The target is the carrier domain of the mitochondrial acyl carrier protein from Neurospora crassa.

Target sequence: DEVFSRIAQVLSGFDKVNDPKNITETAHFANDLGLDSLDTVEVVMAIEEEFSIEIPDKDADQIHSVDKAVEYILSQP

Starting minibinder sequence: SGEIRALRAEIERLRRLYLRKVAEAPDSEAELERIKREAKAALSPIRNKLLRIFGGTTSPDIIRAAEEAGAALDKALRSVLRAIRRRVRAIHQ

The predicted pose of the binder on its target:
């Protein structure tokens, strides 16, 4: 819940995300929020900053939706 | 395909160029933000070309090569963004 809220706040800072109501727990960055793959790279980097973590390239390549981002964050020690 | 191979070479050239620009930039968040915008603008046409190639073929080999080039593009952008983040953090130390 807190993790979702923080990710939603990060996403709301992107200009292309023009309707915060589209930021649902399962929202897909490209399909539901209109972010292209360059935007998705920035989103993952912004999540790294928000949570003070470093996400390896192989894991970053798999984070394409809010629920995947939440899942990744919750799996960290 | 020779087009995808040329795009991968251009991705690597741009990665090296922007990493150098980040390393040589003054200690200014505004300048580092400008470099980020420039890197994204330089890489965006490559993304568009890869999407056109991906959408214009049913060849599994070409689709795989375009996907691999796209992953390389993402990795190059991440590399530049991480370098910028390191510089920004150093400014705030």
């Amino acid at each position: 819940d807190e993790v979702f809220s923080r990710i939603a706040q990060v996403l709301s800072g992107f200009d292309k995300v023009n309707d915060p109501k589209n930021i649902t727990e399962t929202a897909h960055f490209a399909n539901d929020l209109g972010l292209d793959s360059l935007d998705t790279v920035e989103v993952v980097m912004a999540i790294e900053e928000e949570f003070s973590i470093e996400i390896p390239d192989k894991d970053a390549d798999q984070i394409h939706s809010v629920d995947k981002a939440v899942e990744y964050i919750l799996s960290q020690p | 395909s020779g087009e995808i191979r040329a795009l991968r070479a251009e991705i690597e050239r741009l990665r090296r160029l922007y990493l150098r620009k980040v390393a040589e930039a003054p200690d200014s968040e505004a300048e580092l933000e400008r470099i980020k915008r420039e890197a994204k603008a330089a890489l965006s046409p490559i993304r568009n070309k890869l999407l056109r190639i991906f959408g214009g073929t049913t060849s599994p080999d070409i689709i795989r090569a375009a996907e691999e080039a796209g992953a390389a593009l993402d990795k190059a952008l991440r590399s530049v963004l991480r370098a910028i983040r390191r510089r920004v953090r150093a400014i705030h130390q």

All structures and binding outcomes here are computed predictions, not measurements.

Round 1 tries Arg82→Met on the starting binder, our first reference, and the expectation is that it weakens binding. From the binder's third helix, Arg82 rests against target Met45 and forms salt bridges with target Glu48 and Asp57. Methionine keeps only the packing, and binder Arg78 also loses its bridge to Asp57. Lost charge pairing may contribute, though one replacement cannot show that the charge is required.

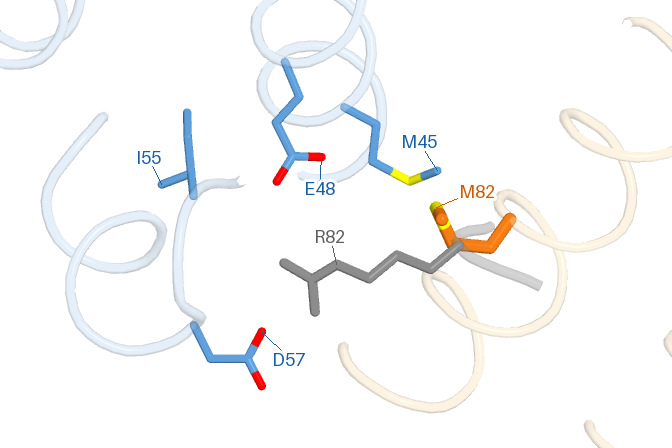
Arg82→Met, with the old side chain gray, the new one orange, and target Met45, Glu48, Ile55 and Asp57 blue. The close-ups each come from a single predicted structure, whose polar contacts are dashed; the text counts only contacts that most of the models share.

Set against the reference, round 2's Leu77→Met is predicted to roughly match it. Either side chain reaches from the third helix to target Leu38 and Val41, which suggests that this nonpolar patch accepts both. Elsewhere, binder Leu81 gains contact with Val41, while binder Arg82 loses its bridge to target Glu48. Leucine stays.

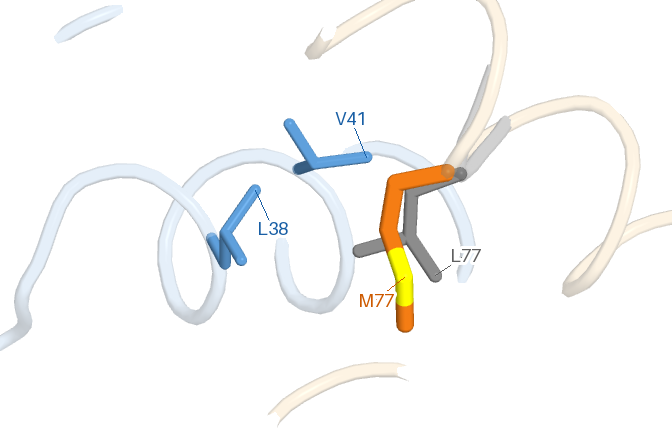
Leu77→Met beside target Leu38 and Val41.

In round 3, the Leu81→Lys variant's predicted engagement with the target fades sharply. Leu81, also on the third helix, lies against target Met45 and Glu42; with lysine there, the binder cannot be placed reliably. A nearby glutamate might seem to invite a positive charge, but this position probably needs nonpolar packing more.

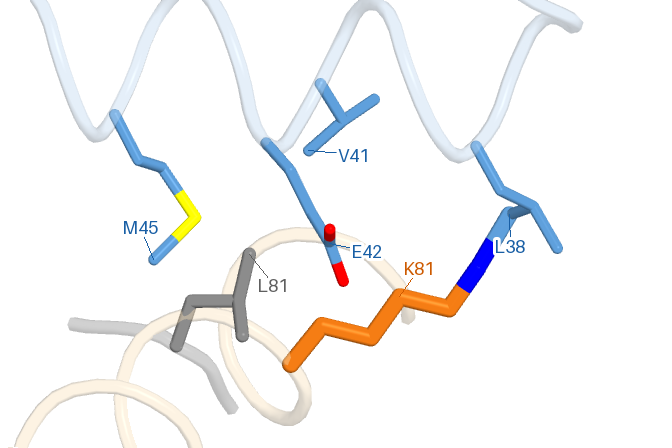
Leu81→Lys among target Leu38, Val41, Glu42 and Met45.

Introducing Arg82→Asn/Arg85→Asn in round 4 keeps the predicted affinity about the same. Binder Asn82 still meets target Met45 but lacks the bridges to target Glu48 and Asp57. A turn along the helix, position 85 gives up its Glu48 bridge and only grazes target Met45 and Glu49. Binder Arg78 switches from Asp57 to Glu48, which may compensate, but the contacts do not clearly explain why this pair fares better than Arg82→Met. The reference is unchanged.

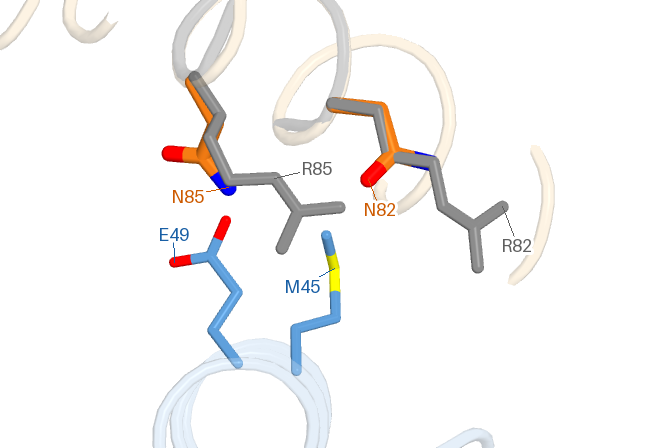
Arg82→Asn/Arg85→Asn near target Met45 and Glu49, with the old binder overlaid on the new pose.

For round 5, the prediction is that Lys75→Arg greatly strengthens binding. Lysine on the third helix simply leans on target Asp57. Arginine keeps that contact and adds a salt bridge to target Asp61, while binder Asp74 no longer sits close to Asp61's like charge. Since both side chains are positive, the benefit probably comes from arginine's longer reach and its broad guanidinium group, which pairs well with carboxylates. This variant becomes the reference.

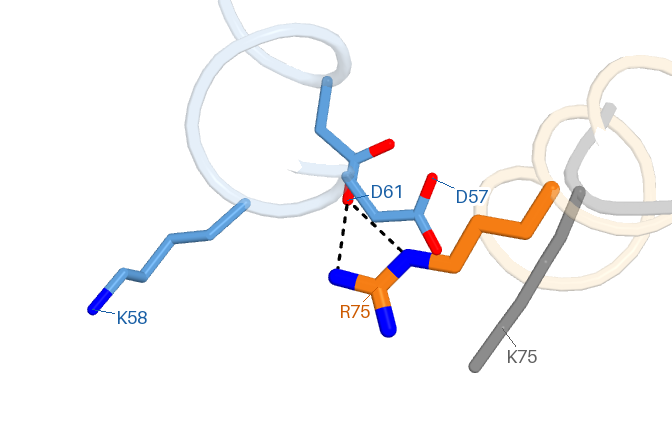
Lys75→Arg with target Asp57, Lys58 and Asp61.

Round 6 puts Arg82→Ile/Arg85→Pro against the new reference, and it is predicted to underperform by a wide margin. In that reference, binder Arg82 touches target Met45, pairs with Glu48, Glu54 and Asp57, and hydrogen-bonds to the Ile55 backbone; binder Arg85 pairs with target Glu48 and Glu49. The variant has no dependable bound arrangement. Lost charges and a proline-strained helix could both matter, and this round cannot separate them.

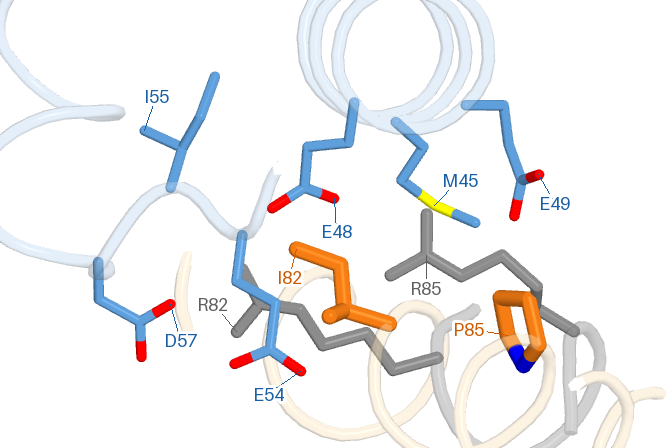
Arg82→Ile/Arg85→Pro with target Met45, Glu48, Glu49, Glu54, Ile55 and Asp57.

With Arg75→Pro in round 7, modelled engagement falls steeply. Proline merely brushes target Asp57 and cannot bridge to target Asp61, which again lies close to binder Asp74. Binder Arg78 also shifts its packing from target Ala60 to Asp57. Beyond undoing the charge pairing, proline may disturb the helix, because it has no backbone NH to donate a hydrogen bond.

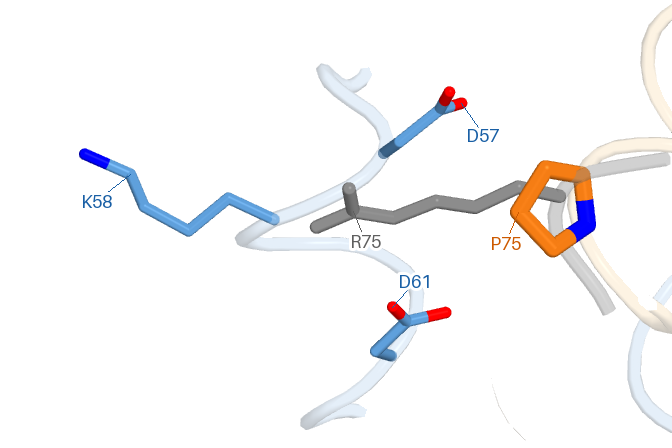
Arg75→Pro near target Asp57, Lys58 and Asp61.

Putting Arg85→Val/Arg89→Pro into the binder in round 8 greatly lowers its computed affinity. These arginines tie the end of the third helix to the target, Arg85 through Glu48 and Glu49, and Arg89 through Glu49. Valine scarcely reaches target Met45 and Glu49, and proline makes no lasting contact. This acidic patch seems to suit long, positive side chains, though neither edit can be blamed alone.

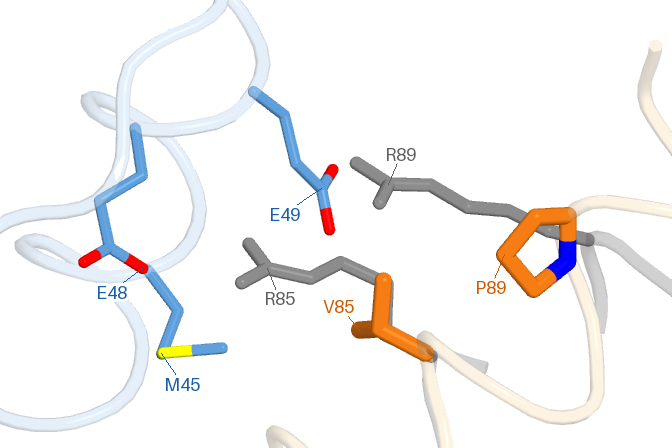
Arg85→Val/Arg89→Pro with target Met45, Glu48 and Glu49.

In round 9, Arg85→Asn by itself is expected to weaken binding severely. A hydrogen bond to target Glu49 replaces arginine's packing there and its bridges to target Glu48 and Glu49, plausibly a poor trade. Yet the same edit was tolerated in round 4, alongside binder Asn82 and Lys75, when Arg85 had only the Glu48 bridge to lose. Its cost apparently depends on the surrounding design.

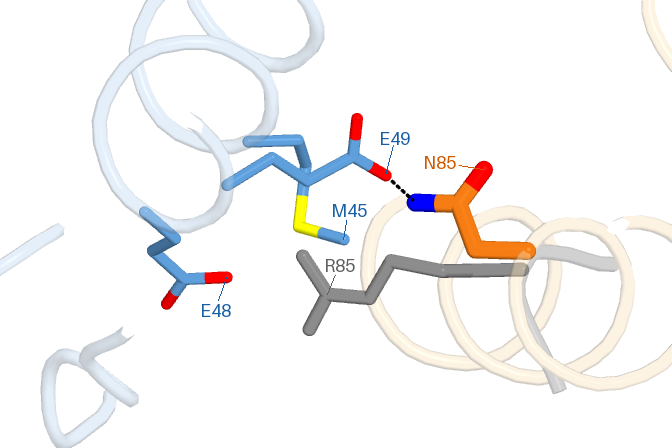
Arg85→Asn beside target Met45, Glu48 and Glu49.

Compared with the reference, round 10's Arg78→Leu is predicted to fall far behind. From the middle of the third helix, Arg78 bridges to target Asp57 and Asp61 and rests on target Ala60. Leucine settles instead against target Val41 and Met45, and binder Arg85 loses its bridge to target Glu49. The new nonpolar contact does not appear to repay the lost charge pairing.

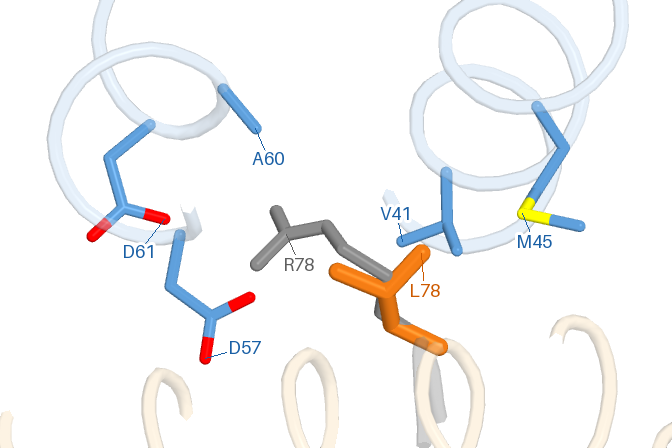
Arg78→Leu among target Val41, Met45, Asp57, Ala60 and Asp61.

The Leu81→Asn variant of round 11 is expected to engage the target far more weakly. Leucine's fit against target Met45 and Glu42 gives way to a complex too uncertain to interpret. A neutral polar residue thus fares like the charged one in round 3, supporting the idea that binder position 81 needs to be hydrophobic.

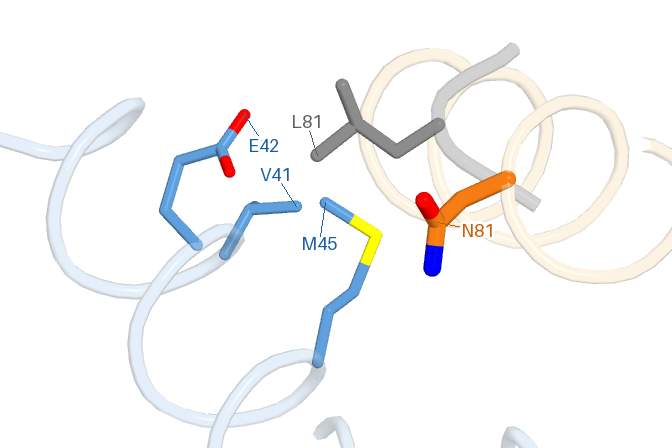
Leu81→Asn with target Val41, Glu42 and Met45.

Introducing Ala39→Phe/Ala71→Leu in round 12 raises the predicted affinity. On the third helix, Ala71 hardly reaches target Asp61, whereas the longer leucine packs against it. Binder position 39, on the second helix, has no consistent target contact before or after. Leucine offers the more visible explanation, but phenylalanine could act through the binder's own fold, and neither is tested alone. Both pass into the new reference.

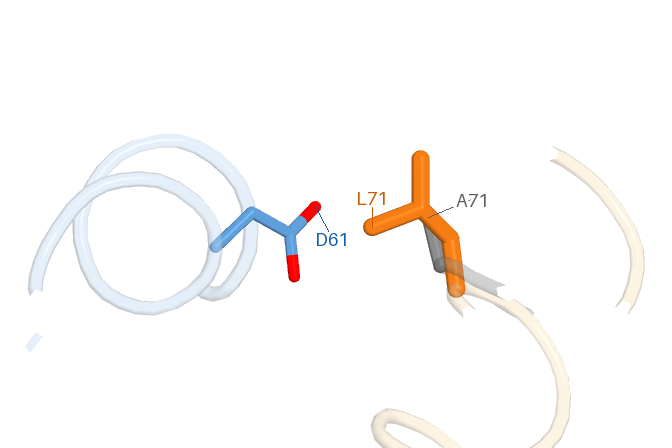
Ala71→Leu beside target Asp61.

The forecast for round 13 is that Arg78→Met weakens binding greatly. Here arginine touches target Met45 and pairs with target Asp57 and Asp61. Methionine lies across target Val41, Val44 and Met45, and binder Arg85 gains contact with Met45 too. As with leucine, extra packing seems no substitute for a positive charge between the aspartates.

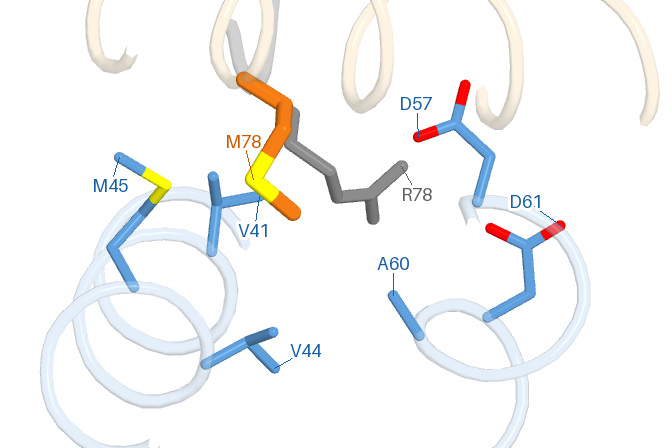
Arg78→Met among target Val41, Val44, Met45, Asp57, Ala60 and Asp61.

Round 14 returns to Arg75→Pro, whose predicted standing is far below the current reference. Arginine's contacts with target Asp57 and Asp61 vanish, and Asp61 loses binder Leu71 while coming close to the like charge of binder Asp74. Binder Arg82 also lets go of target Glu48 and the Ile55 backbone, although binder Lys36 gains packing on target Glu42. The disturbance appears to spread along the helix.

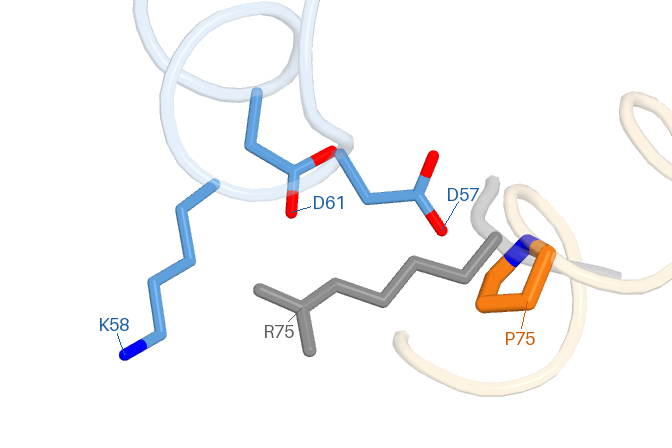
Arg75→Pro with target Asp57, Lys58 and Asp61.

In round 15, the Leu77→Phe variant's modelled engagement intensifies. The ring keeps leucine's contacts with target Leu38 and Val41 and extends to Glu42. Around it, binder Leu73 now meets Leu38, binder Arg78 meets Val41, and binder Asp74 hydrogen-bonds to target Ser37. Since methionine made little difference here, a larger, flatter side chain probably fills the patch better. Phe77 joins the reference.

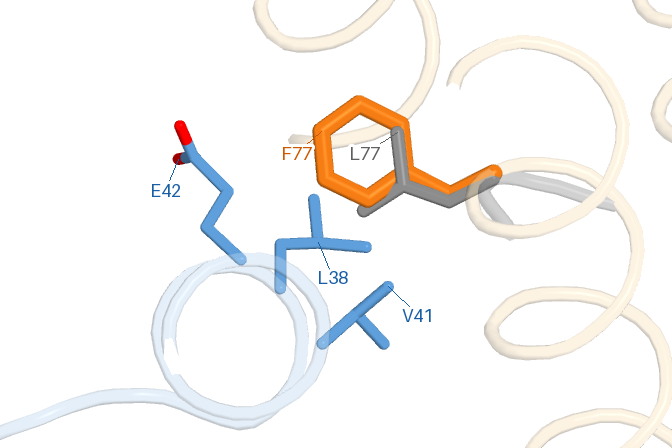
Leu77→Phe beside target Leu38, Val41 and Glu42.

Bringing Lys36→Glu/Arg47→Val into the second helix in round 16 sharply lowers the expected affinity. Binder Lys36 packs and pairs with target Glu42, as binder Arg47 does with target Asp36. Neither replacement holds a contact, and the binder sits differently on the target. Glutamate may be repelled and valine may be too short, but their separate effects are unknown.

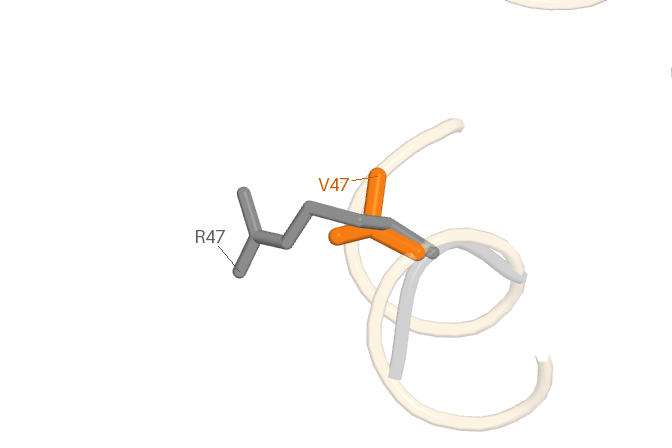
Arg47→Val, with the old binder overlaid on the new pose and no target residue near enough to draw.

For round 17, the expectation is that Arg78→Pro leaves binding much weaker. Proline retains contact with target Val41 but loses Ala60 and the bridges to Asp57 and Asp61. Binder Arg75 picks up a bridge to Asp57, yet binder Leu71, Asp74 and Arg82 lose their respective holds on target Asp61, Val41 and Ile55. Missing charge is common to every replacement at position 78, and helix strain may add to it here.

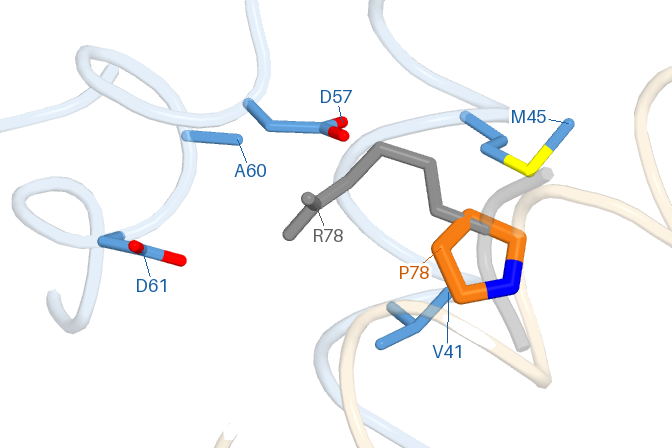
Arg78→Pro among target Val41, Met45, Asp57, Ala60 and Asp61.

Against the reference, round 18's Asp74→Tyr/Arg89→Tyr is predicted to underperform. Binder Tyr74 still touches target Val41 but turns the hydrogen bond with target Ser37 into simple packing, while Tyr89 offers target Glu49 a hydrogen bond in place of a salt bridge. Binder Arg82 gains a bridge to target Glu54, and binder Arg47 loses its packing on target Asp36. Either tyrosine could account for the decline, and neither is kept.

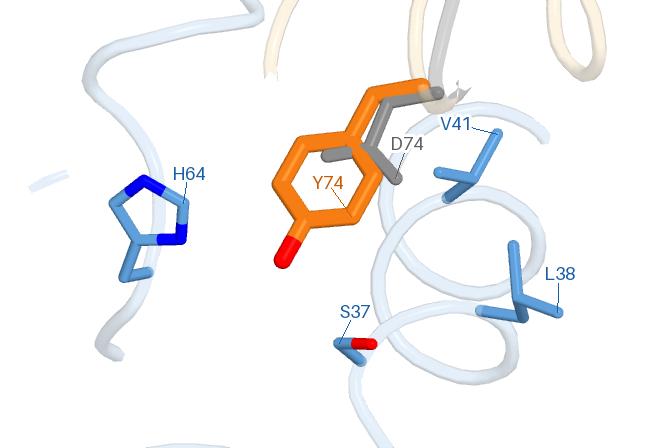
Asp74→Tyr with target Ser37, Leu38, Val41 and His64.

The best design overall is the reference from round 15, which carries Ala39→Phe/Ala71→Leu/Lys75→Arg/Leu77→Phe. It is predicted to bind far better than the start, with a confidently modelled interface.

Final sequence: SGEIRALRAEIERLRRLYLRKVAEAPDSEAELERIKREFKAALSPIRNKLLRIFGGTTSPDIIRAAEEAGLALDRAFRSVLRAIRRRVRAIHQ

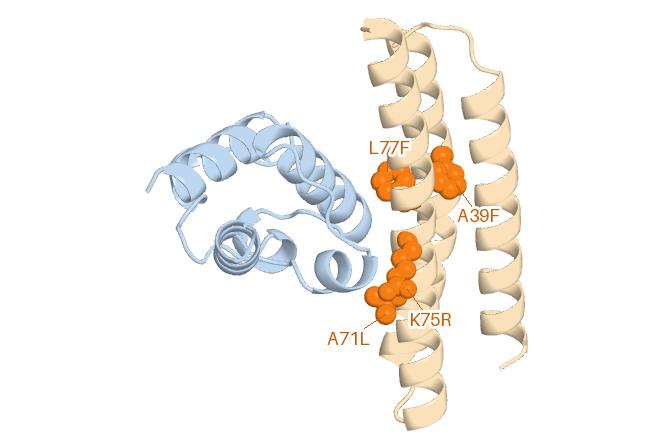
The final complex, with the target pale blue, the binder pale orange, and side chains that differ from the start as orange spheres.

For this target, the predictions favor a hydrophobic center bordered by positive charge. The center covers target Leu38, Val41 and Met45, with an aromatic ring preferred at binder position 77 and leucine at 81. Beside it, they favor arginines at binder positions 75 and 78, facing target Asp57 and Asp61. Binder Leu71 adds packing there, though its benefit is seen only together with Phe39.

Binder arginines 82, 85 and 89 serve the acidic stretch around target Glu48 and Glu49, with the caveat that paired asparagines at 82 and 85 were tolerated in the starting design. On the second helix, binder Lys36, Lys40 and Arg47 complement the patch formed by target Asp36, Asp39 and Glu42. The predictions disfavor polar residues at binder position 81, trading the charge at 78 for nonpolar packing, removing the positive charges at 36 and 47 together, and placing proline in the third helix.